Researcher: The target is a DUF3813 domain-containing protein from Bacillaceae: MPYHKDKQQAYQAAEQGYHHAIEVSKQLNASNSEYGVYYSHFMTENEKARQQIENALETASEHQHSQLKNYLNELEQLQNQFPKP

The starting nanobody, numbered sequentially along its chain, is: QVQLVETGGGLVQPGGSLRLSCTASGFTFSNFQMRWVRQAPGKGLEWLSGIISTGKLANYADSVKGRFTISRDNAKNTLYLQMNSLQPDDTAVYFCAAQLFGGAGIGSAGGGMEYWGQGTQVTVSS

Folding the sequences together gives this model.
């Protein structure tokens, strides 16, 4: 089922990307001497997650659409939680 | 017009607990992510914790992780910080801050709105 598999895979990738970005954010520590490295890694993973979510929105059902929009809003807020190095 | 007012500070013995409140007015609280920041005597600002607008996701600095808990009640326009197992090194002025978007952390340079309270003193002394 190429279309249905691709649609299912896109939504699953978006959810996995969202949860991965959250897990990476938990590794940030502003008191760490290598904070700048962890911050850059988080920003990269957060952007990847946002791109995966936007890709999934292109094929999302109406009821999935609001969930994916909430993920985008949450990742934007999360990205701005931490002090810049 | 915009106000963030921290309360609940005071003097506490080592090992004690305090709960700080930050009451917001003059803006739509439920649209803003919130954070707690402290400034110890003679030191710079230290980010402690942040929580997104819905309250669903929170993050902590390692120095307070496991001892402090951030939470919010959007119906009451109030942000909280539960502080347990307080130590003398926790002595500081504690500020709450609100951010709509843009700018990150303490020295934000982003394009979003950012509001700060005036702070409440917490002193941990035997």

Modeller: All structures and mutation effects here come from computational predictions, not measurements.

Researcher: The first trial makes I51→Q and K56→N in the binder's CDR2. I51 grazes target Q81, while K56 lies against target E74 and forms a salt bridge with it. What happens?

Modeller: Predicted affinity falls sharply, with no reliable binding pose. Neutral asparagine cannot keep the salt bridge, a plausible cause, though I51→Q may contribute. The starting design remains the template, the best so far, on which each trial builds.

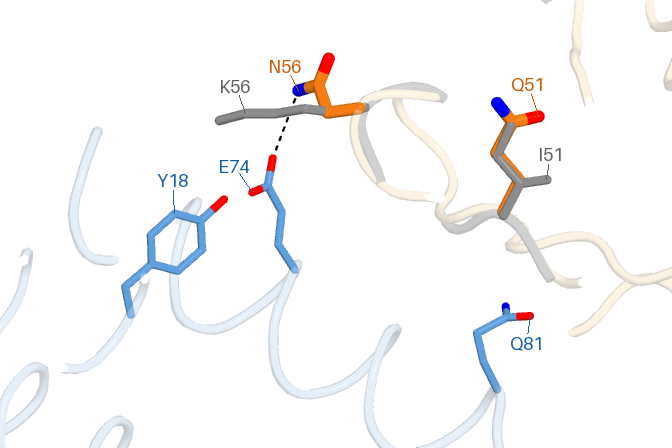
K56→N and I51→Q near target Y18, E74 and Q81, with old side chains gray, new ones orange and target residues blue. In every panel, a dashed line is a polar contact in that particular model; only those that persist from model to model count as bonds in the text.

Researcher: What about Q33→S, I52→T and N59→T? Q33 in CDR1 hydrogen-bonds to the backbone of target Q77, I52 rests on target E74 and Q77, and N59 meets target F82.

Modeller: Together they are predicted to be very damaging, and the binder cannot be placed with confidence. Smaller side chains may fail to reach these partners.

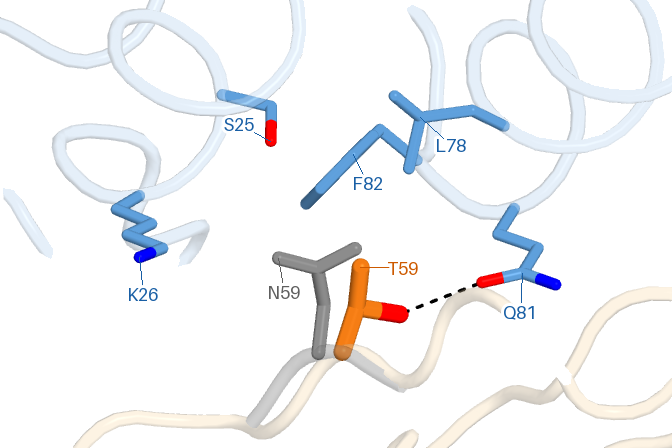
N59→T beside target S25, K26, L78, Q81 and F82.

Researcher: Next come S53→Y, K56→H and Q99→L. S53 hydrogen-bonds to target Q77, K56 pairs with target E74, and Q99 in CDR3 brushes target N80.

Modeller: Predicted affinity is far lower, without a dependable pose. Tyrosine may crowd the target helix, and the shorter, mostly neutral histidine is probably a poor partner for glutamate.

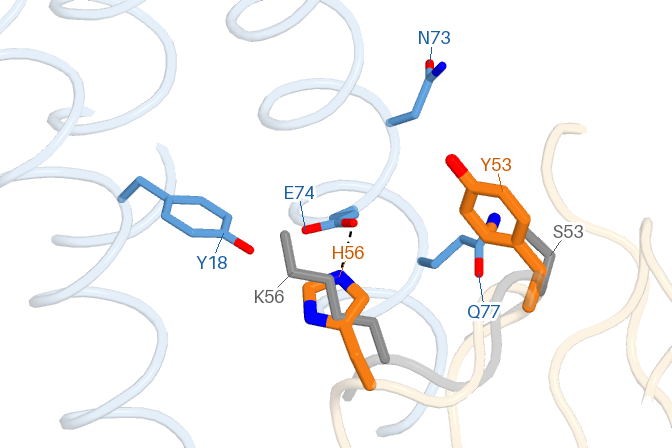
S53→Y and K56→H with target Y18, N73, E74 and Q77.

Researcher: And G50→S, K56→F and L57→F? G50 lightly touches target Q81, K56 has its salt bridge, and L57 sits against target I22.

Modeller: This set is predicted to weaken binding greatly, and no clear pose emerges. The positive charge is removed again, but added bulk at 50 or 57 could also be responsible.

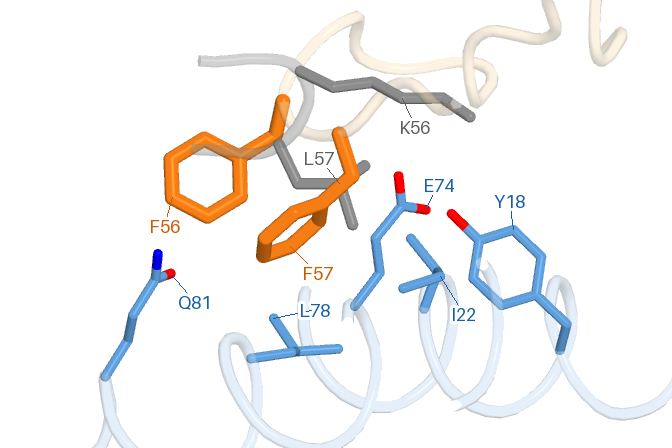
L57→F and K56→F among target Y18, I22, E74, L78 and Q81.

Researcher: How do I51→P and G105→S fare? I51 only skims target Q81, and G105 has no consistent target contact.

Modeller: Predicted affinity drops steeply, leaving the pose uncertain. The contacts don't explain this. Proline lacks a backbone amide hydrogen and may distort the strand leading into CDR2.

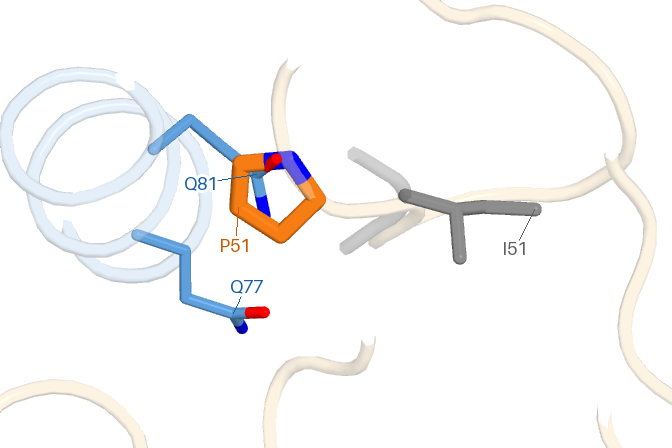
I51→P overlaid on the template's pose, with target Q77 and Q81.

Researcher: Then A58→T in CDR2 and S108→G in CDR3, where neither original residue steadily touches the target?

Modeller: The pair is predicted to be advantageous and becomes the template. The backbone of T58 hydrogen-bonds to target K26, while G108 has no steady partner. Threonine favors extended backbones and might position that bond, though its effect is not isolated.

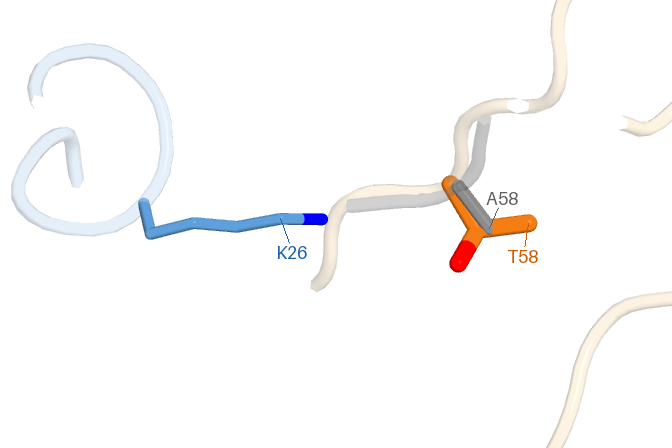
A58→T beside target K26.

Researcher: What of L57→D, N59→V and G102→A? L57 touches target I22. N59 meets target F82 and now hydrogen-bonds to target Q81, while G102 has no regular contact.

Modeller: They are predicted to be severely damaging, with no trustworthy pose. Aspartate would put a charge against a hydrophobic side chain, and valine cannot supply asparagine's hydrogen bond. Either could matter.

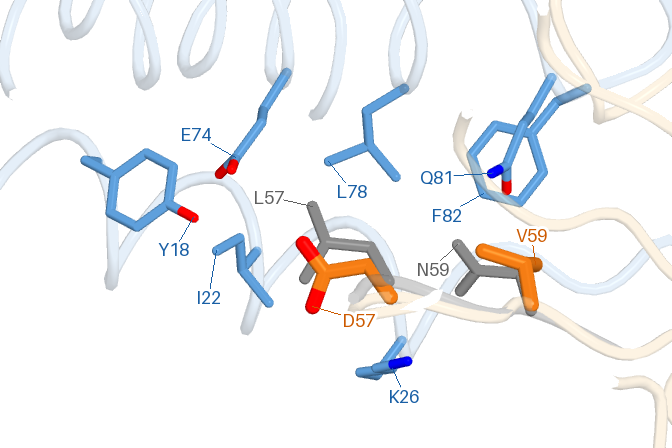
N59→V and L57→D overlaid on the template's pose, with target Y18, I22, K26, E74, L78, Q81 and F82.

Researcher: Take T58→D and A104→R. T58 has its backbone bond to target K26, and A104 makes no stable contact in this template.

Modeller: Predicted affinity is much lower, and the binder's placement is unresolved. A backbone bond needs no particular side chain, so the cause is unclear. Aspartate may suit the strand poorly, or arginine may disturb CDR3.

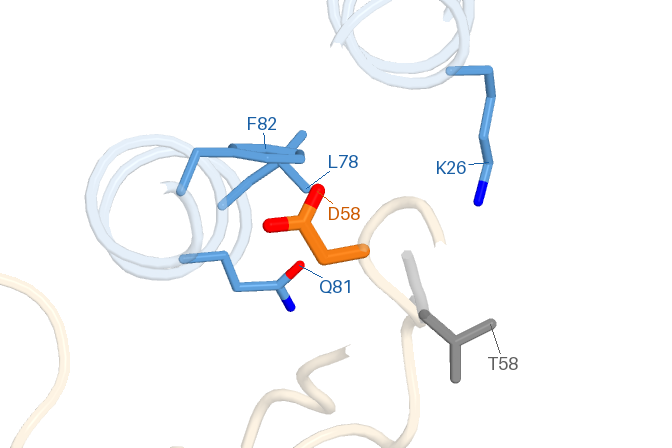
T58→D overlaid on the template's pose, with target K26, L78, Q81 and F82.

Researcher: How about I52→T, L57→I and N59→T? On the target, I52 contacts E74 and Q77, L57 contacts I22, and N59 contacts Q81 and F82.

Modeller: Predicted affinity falls a long way, with no convincing pose. All three new side chains branch next to the backbone, and together they may fit the target's helices poorly.

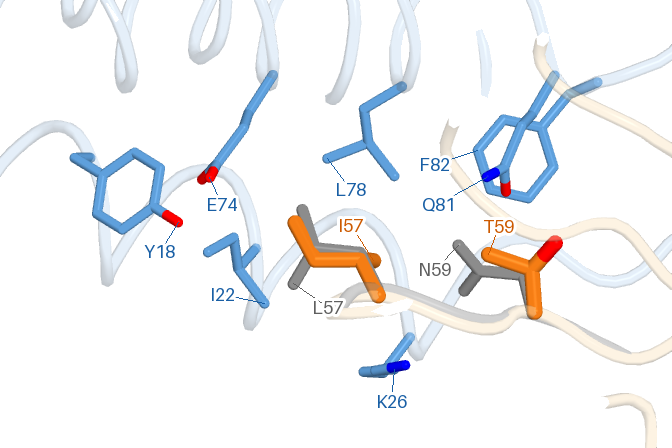
N59→T and L57→I overlaid on the template's pose, with target Y18, I22, K26, E74, L78, Q81 and F82.

Researcher: Next are S53→N and A104→T. S53 hydrogen-bonds to target Q77 through both backbone and side chain, while A104 has no steady partner.

Modeller: These are predicted to strengthen binding, and both enter the template. N53 keeps those bonds and also nestles against target Q77, whereas T104 makes no lasting contact. Asparagine's extra reach is a plausible explanation, although the mutations come together.

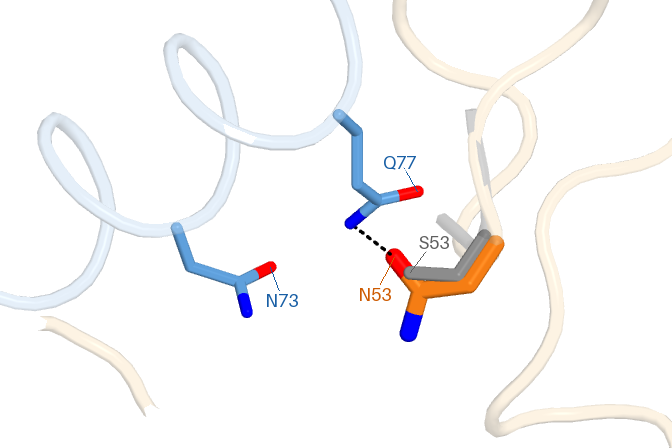
S53→N with target N73 and Q77.

Researcher: In CDR3, what do F101→V, G102→N and T104→A do? F101 lies on target E76 and Q77, G102 grazes that same E76, and T104 lacks a stable contact.

Modeller: Predicted affinity rises, making this the template. V101 rests on target Q77 alone, N102 only grazes target E76, and A104 has no steady partner. Elsewhere, binder N59 gains a hydrogen bond to target S25. A smaller residue at 101 may let the binder settle better, but no single mutation can take the credit.

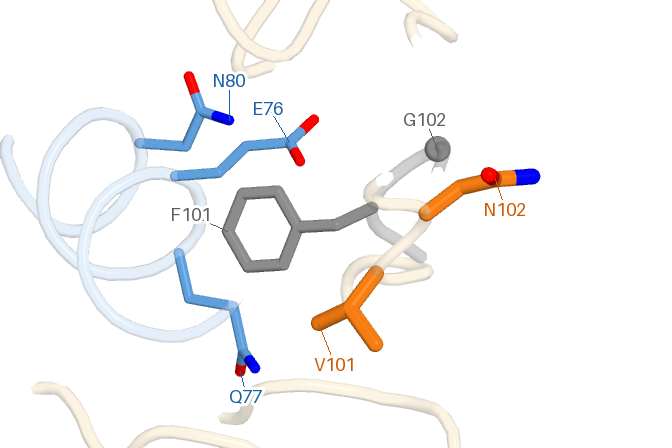
F101→V and G102→N near target E76, Q77 and N80.

Researcher: And N53→S with N59→T? N53 bonds to and leans on target Q77. N59 hydrogen-bonds to target S25 and Q81 and touches target F82.

Modeller: Predicted affinity is lower, so the template stays. S53 keeps the bonds but loses the packing, while T59 touches target Q81 and F82 without asparagine's bonds. Binder W47 loses its bond to the target's Q81 backbone and its contact with target P83. Binder Q33 switches its bond from target Q77 to Q81, and binder L57 reaches target L78. Asparagine's longer amide side chain seems the better fit at one or both sites.

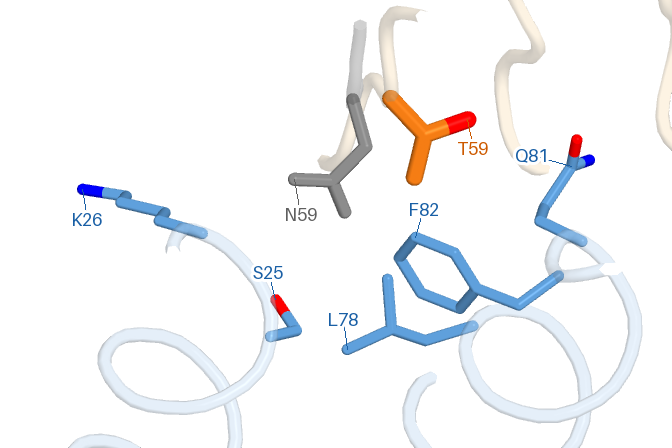
N59→T among target S25, K26, L78, Q81 and F82.

Researcher: What follows from I52→A and A109→I? I52 lies across target E74 and Q77, and A109 just reaches target N80.

Modeller: The pair is predicted to be highly damaging. A52 hardly meets target Q77, I109 has no steady contact, and the pose shifts. Binder K56 loses target E74 and a hydrogen bond to target Y18, while binder Q33 and M34 bond to target Q81. Isoleucine's bulk may be what keeps CDR2 aligned.

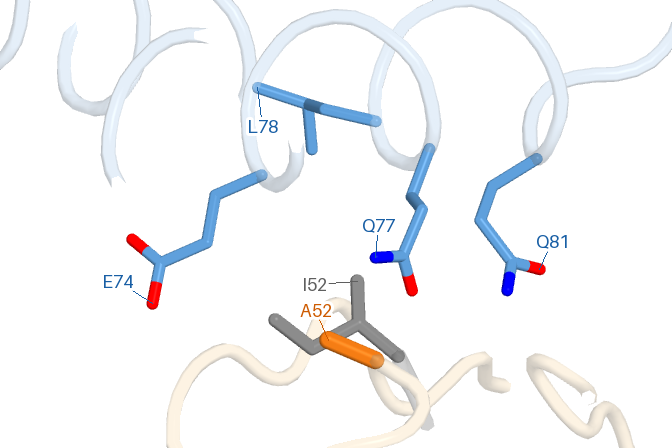
I52→A with target E74, Q77, L78 and Q81.

Researcher: Consider R35→Y and N102→G. R35 in CDR1 hydrogen-bonds to the backbone of target N80, and N102 brushes target E76.

Modeller: Predicted affinity falls heavily. Y35 lies against target Q81 instead of making that bond, and G102 has no consistent contact. Binder W47 loses its backbone bond to target Q81 and its packing against target F82 and P83. The rigid ring may displace this stretch of target, though glycine could also loosen CDR3.

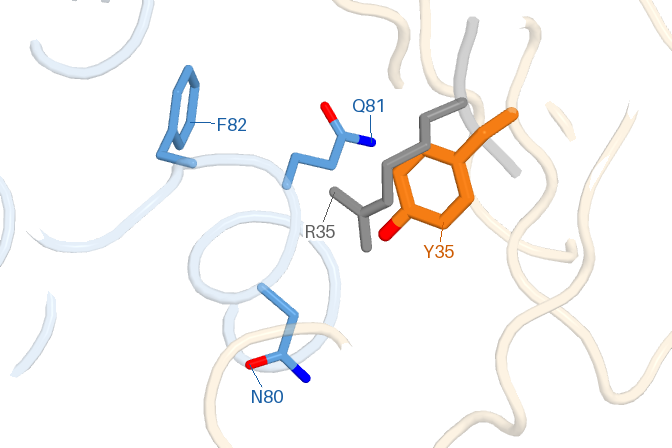
R35→Y beside target N80, Q81 and F82.

Researcher: What if I52→A comes with K56→H? I52 covers target E74 and Q77, while K56 bonds to target Y18 and pairs with E74.

Modeller: This is predicted to weaken binding substantially. A52 only skims target Q77, as H56 does target E74. Binder Q33 and M34 again bond to target Q81, while binder N59 loses its bond there. Similar rearrangements in both alanine variants suggest a role for I52, with the missing salt bridge probably adding to the loss.

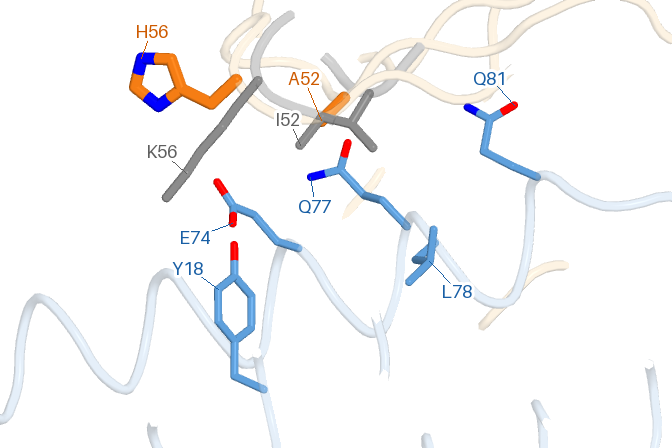
I52→A and K56→H near target Y18, E74, Q77, L78 and Q81.

Researcher: How about G50→E and V101→P? G50 makes slight contact with target Q81, and V101 rests on target Q77.

Modeller: Predicted affinity is far lower, and no pose is reliable. There may be no room for glutamate at 50, or proline may bend CDR3 unfavorably.

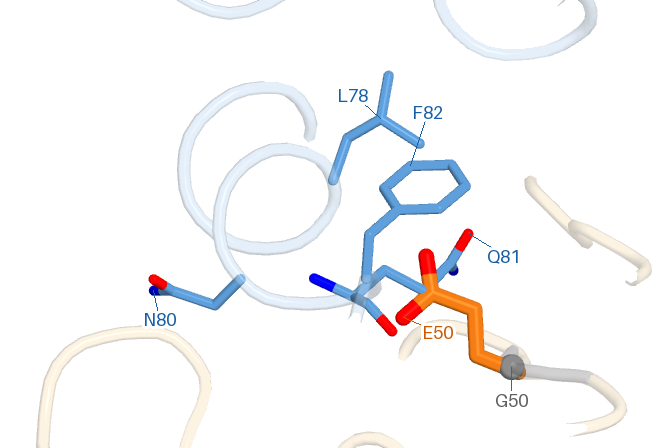
G50→E overlaid on the template's pose, with target L78, N80, Q81 and F82.

Researcher: And N53→S with L57→F? N53 bonds to and presses against target Q77, while L57 meets target I22.

Modeller: They are predicted to be very damaging. S53 keeps its bonds without the packing, and F57 spreads over target I22, E74 and L78. Binder Q33 gains a bond to target Q81, but binder K56 stops packing against target E74, and binder N59 loses its bonds to target S25 and Q81. The ring seems to gain contact at its neighbors' expense, though serine may share the blame.

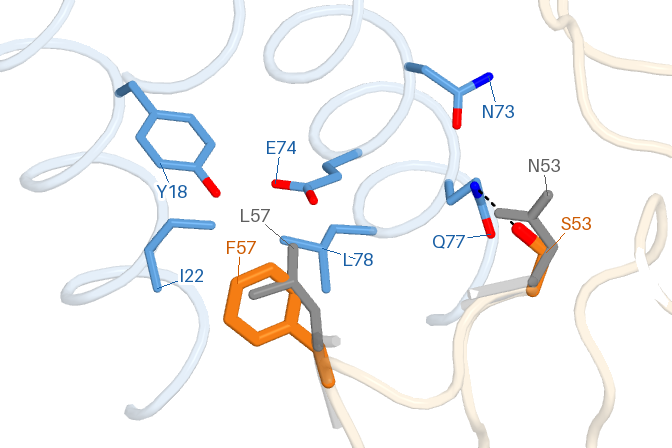
L57→F and N53→S with target Y18, I22, N73, E74, Q77 and L78.

Researcher: Which design ranks highest overall?

Modeller: The template carrying S53→N, A58→T, F101→V, G102→N and S108→G, with alanine restored at 104. Its predicted affinity is far higher than the starting design's, and its interface is modelled with confidence.

Its sequence is: QVQLVETGGGLVQPGGSLRLSCTASGFTFSNFQMRWVRQAPGKGLEWLSGIINTGKLTNYADSVKGRFTISRDNAKNTLYLQMNSLQPDDTAVYFCAAQLVNGAGIGGAGGGMEYWGQGTQVTVSS

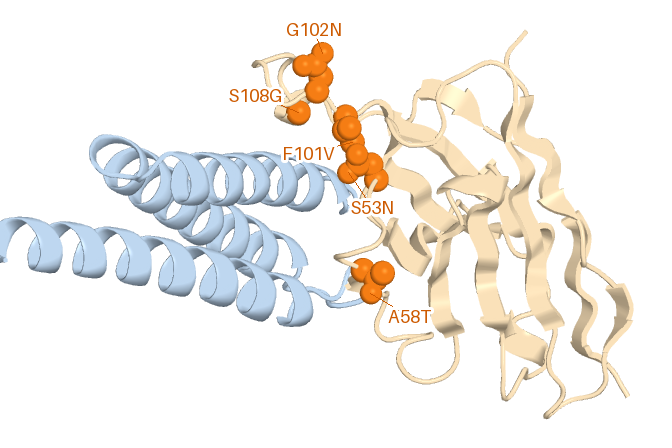
The whole final complex, with the target pale blue, the binder pale orange and side chains that differ from the start as orange spheres.

Researcher: What does this target want from a binder?

Modeller: The predictions favor a closely fitted CDR2, though every trial combines mutations, so individual preferences are inferred. They point to hydrophobic bulk at 52 against target E74 and Q77, leucine at 57 against target I22, and a long, positive side chain at 56 for target E74 and Y18. Asparagine suits both 53, for target Q77, and 59, for target S25, Q81 and F82.

Around that core, binder Q33, R35, W47 and K65 offer hydrogen bonds to the target backbone at Q77, N80, Q81 and K26, respectively. W47's ring also covers target F82 and P83, and binder D62 bonds to target N29. In CDR3, compact V101 meets target Q77, and the G108 backbone bonds to target N80.

The predictions argue against removing the charge at 56, shrinking 52, enlarging G50 or replacing the amide at 59. They also disfavor variants with aromatic rings at 35, 53 or 57, aspartate at 57 or 58, or proline at 51 or 101.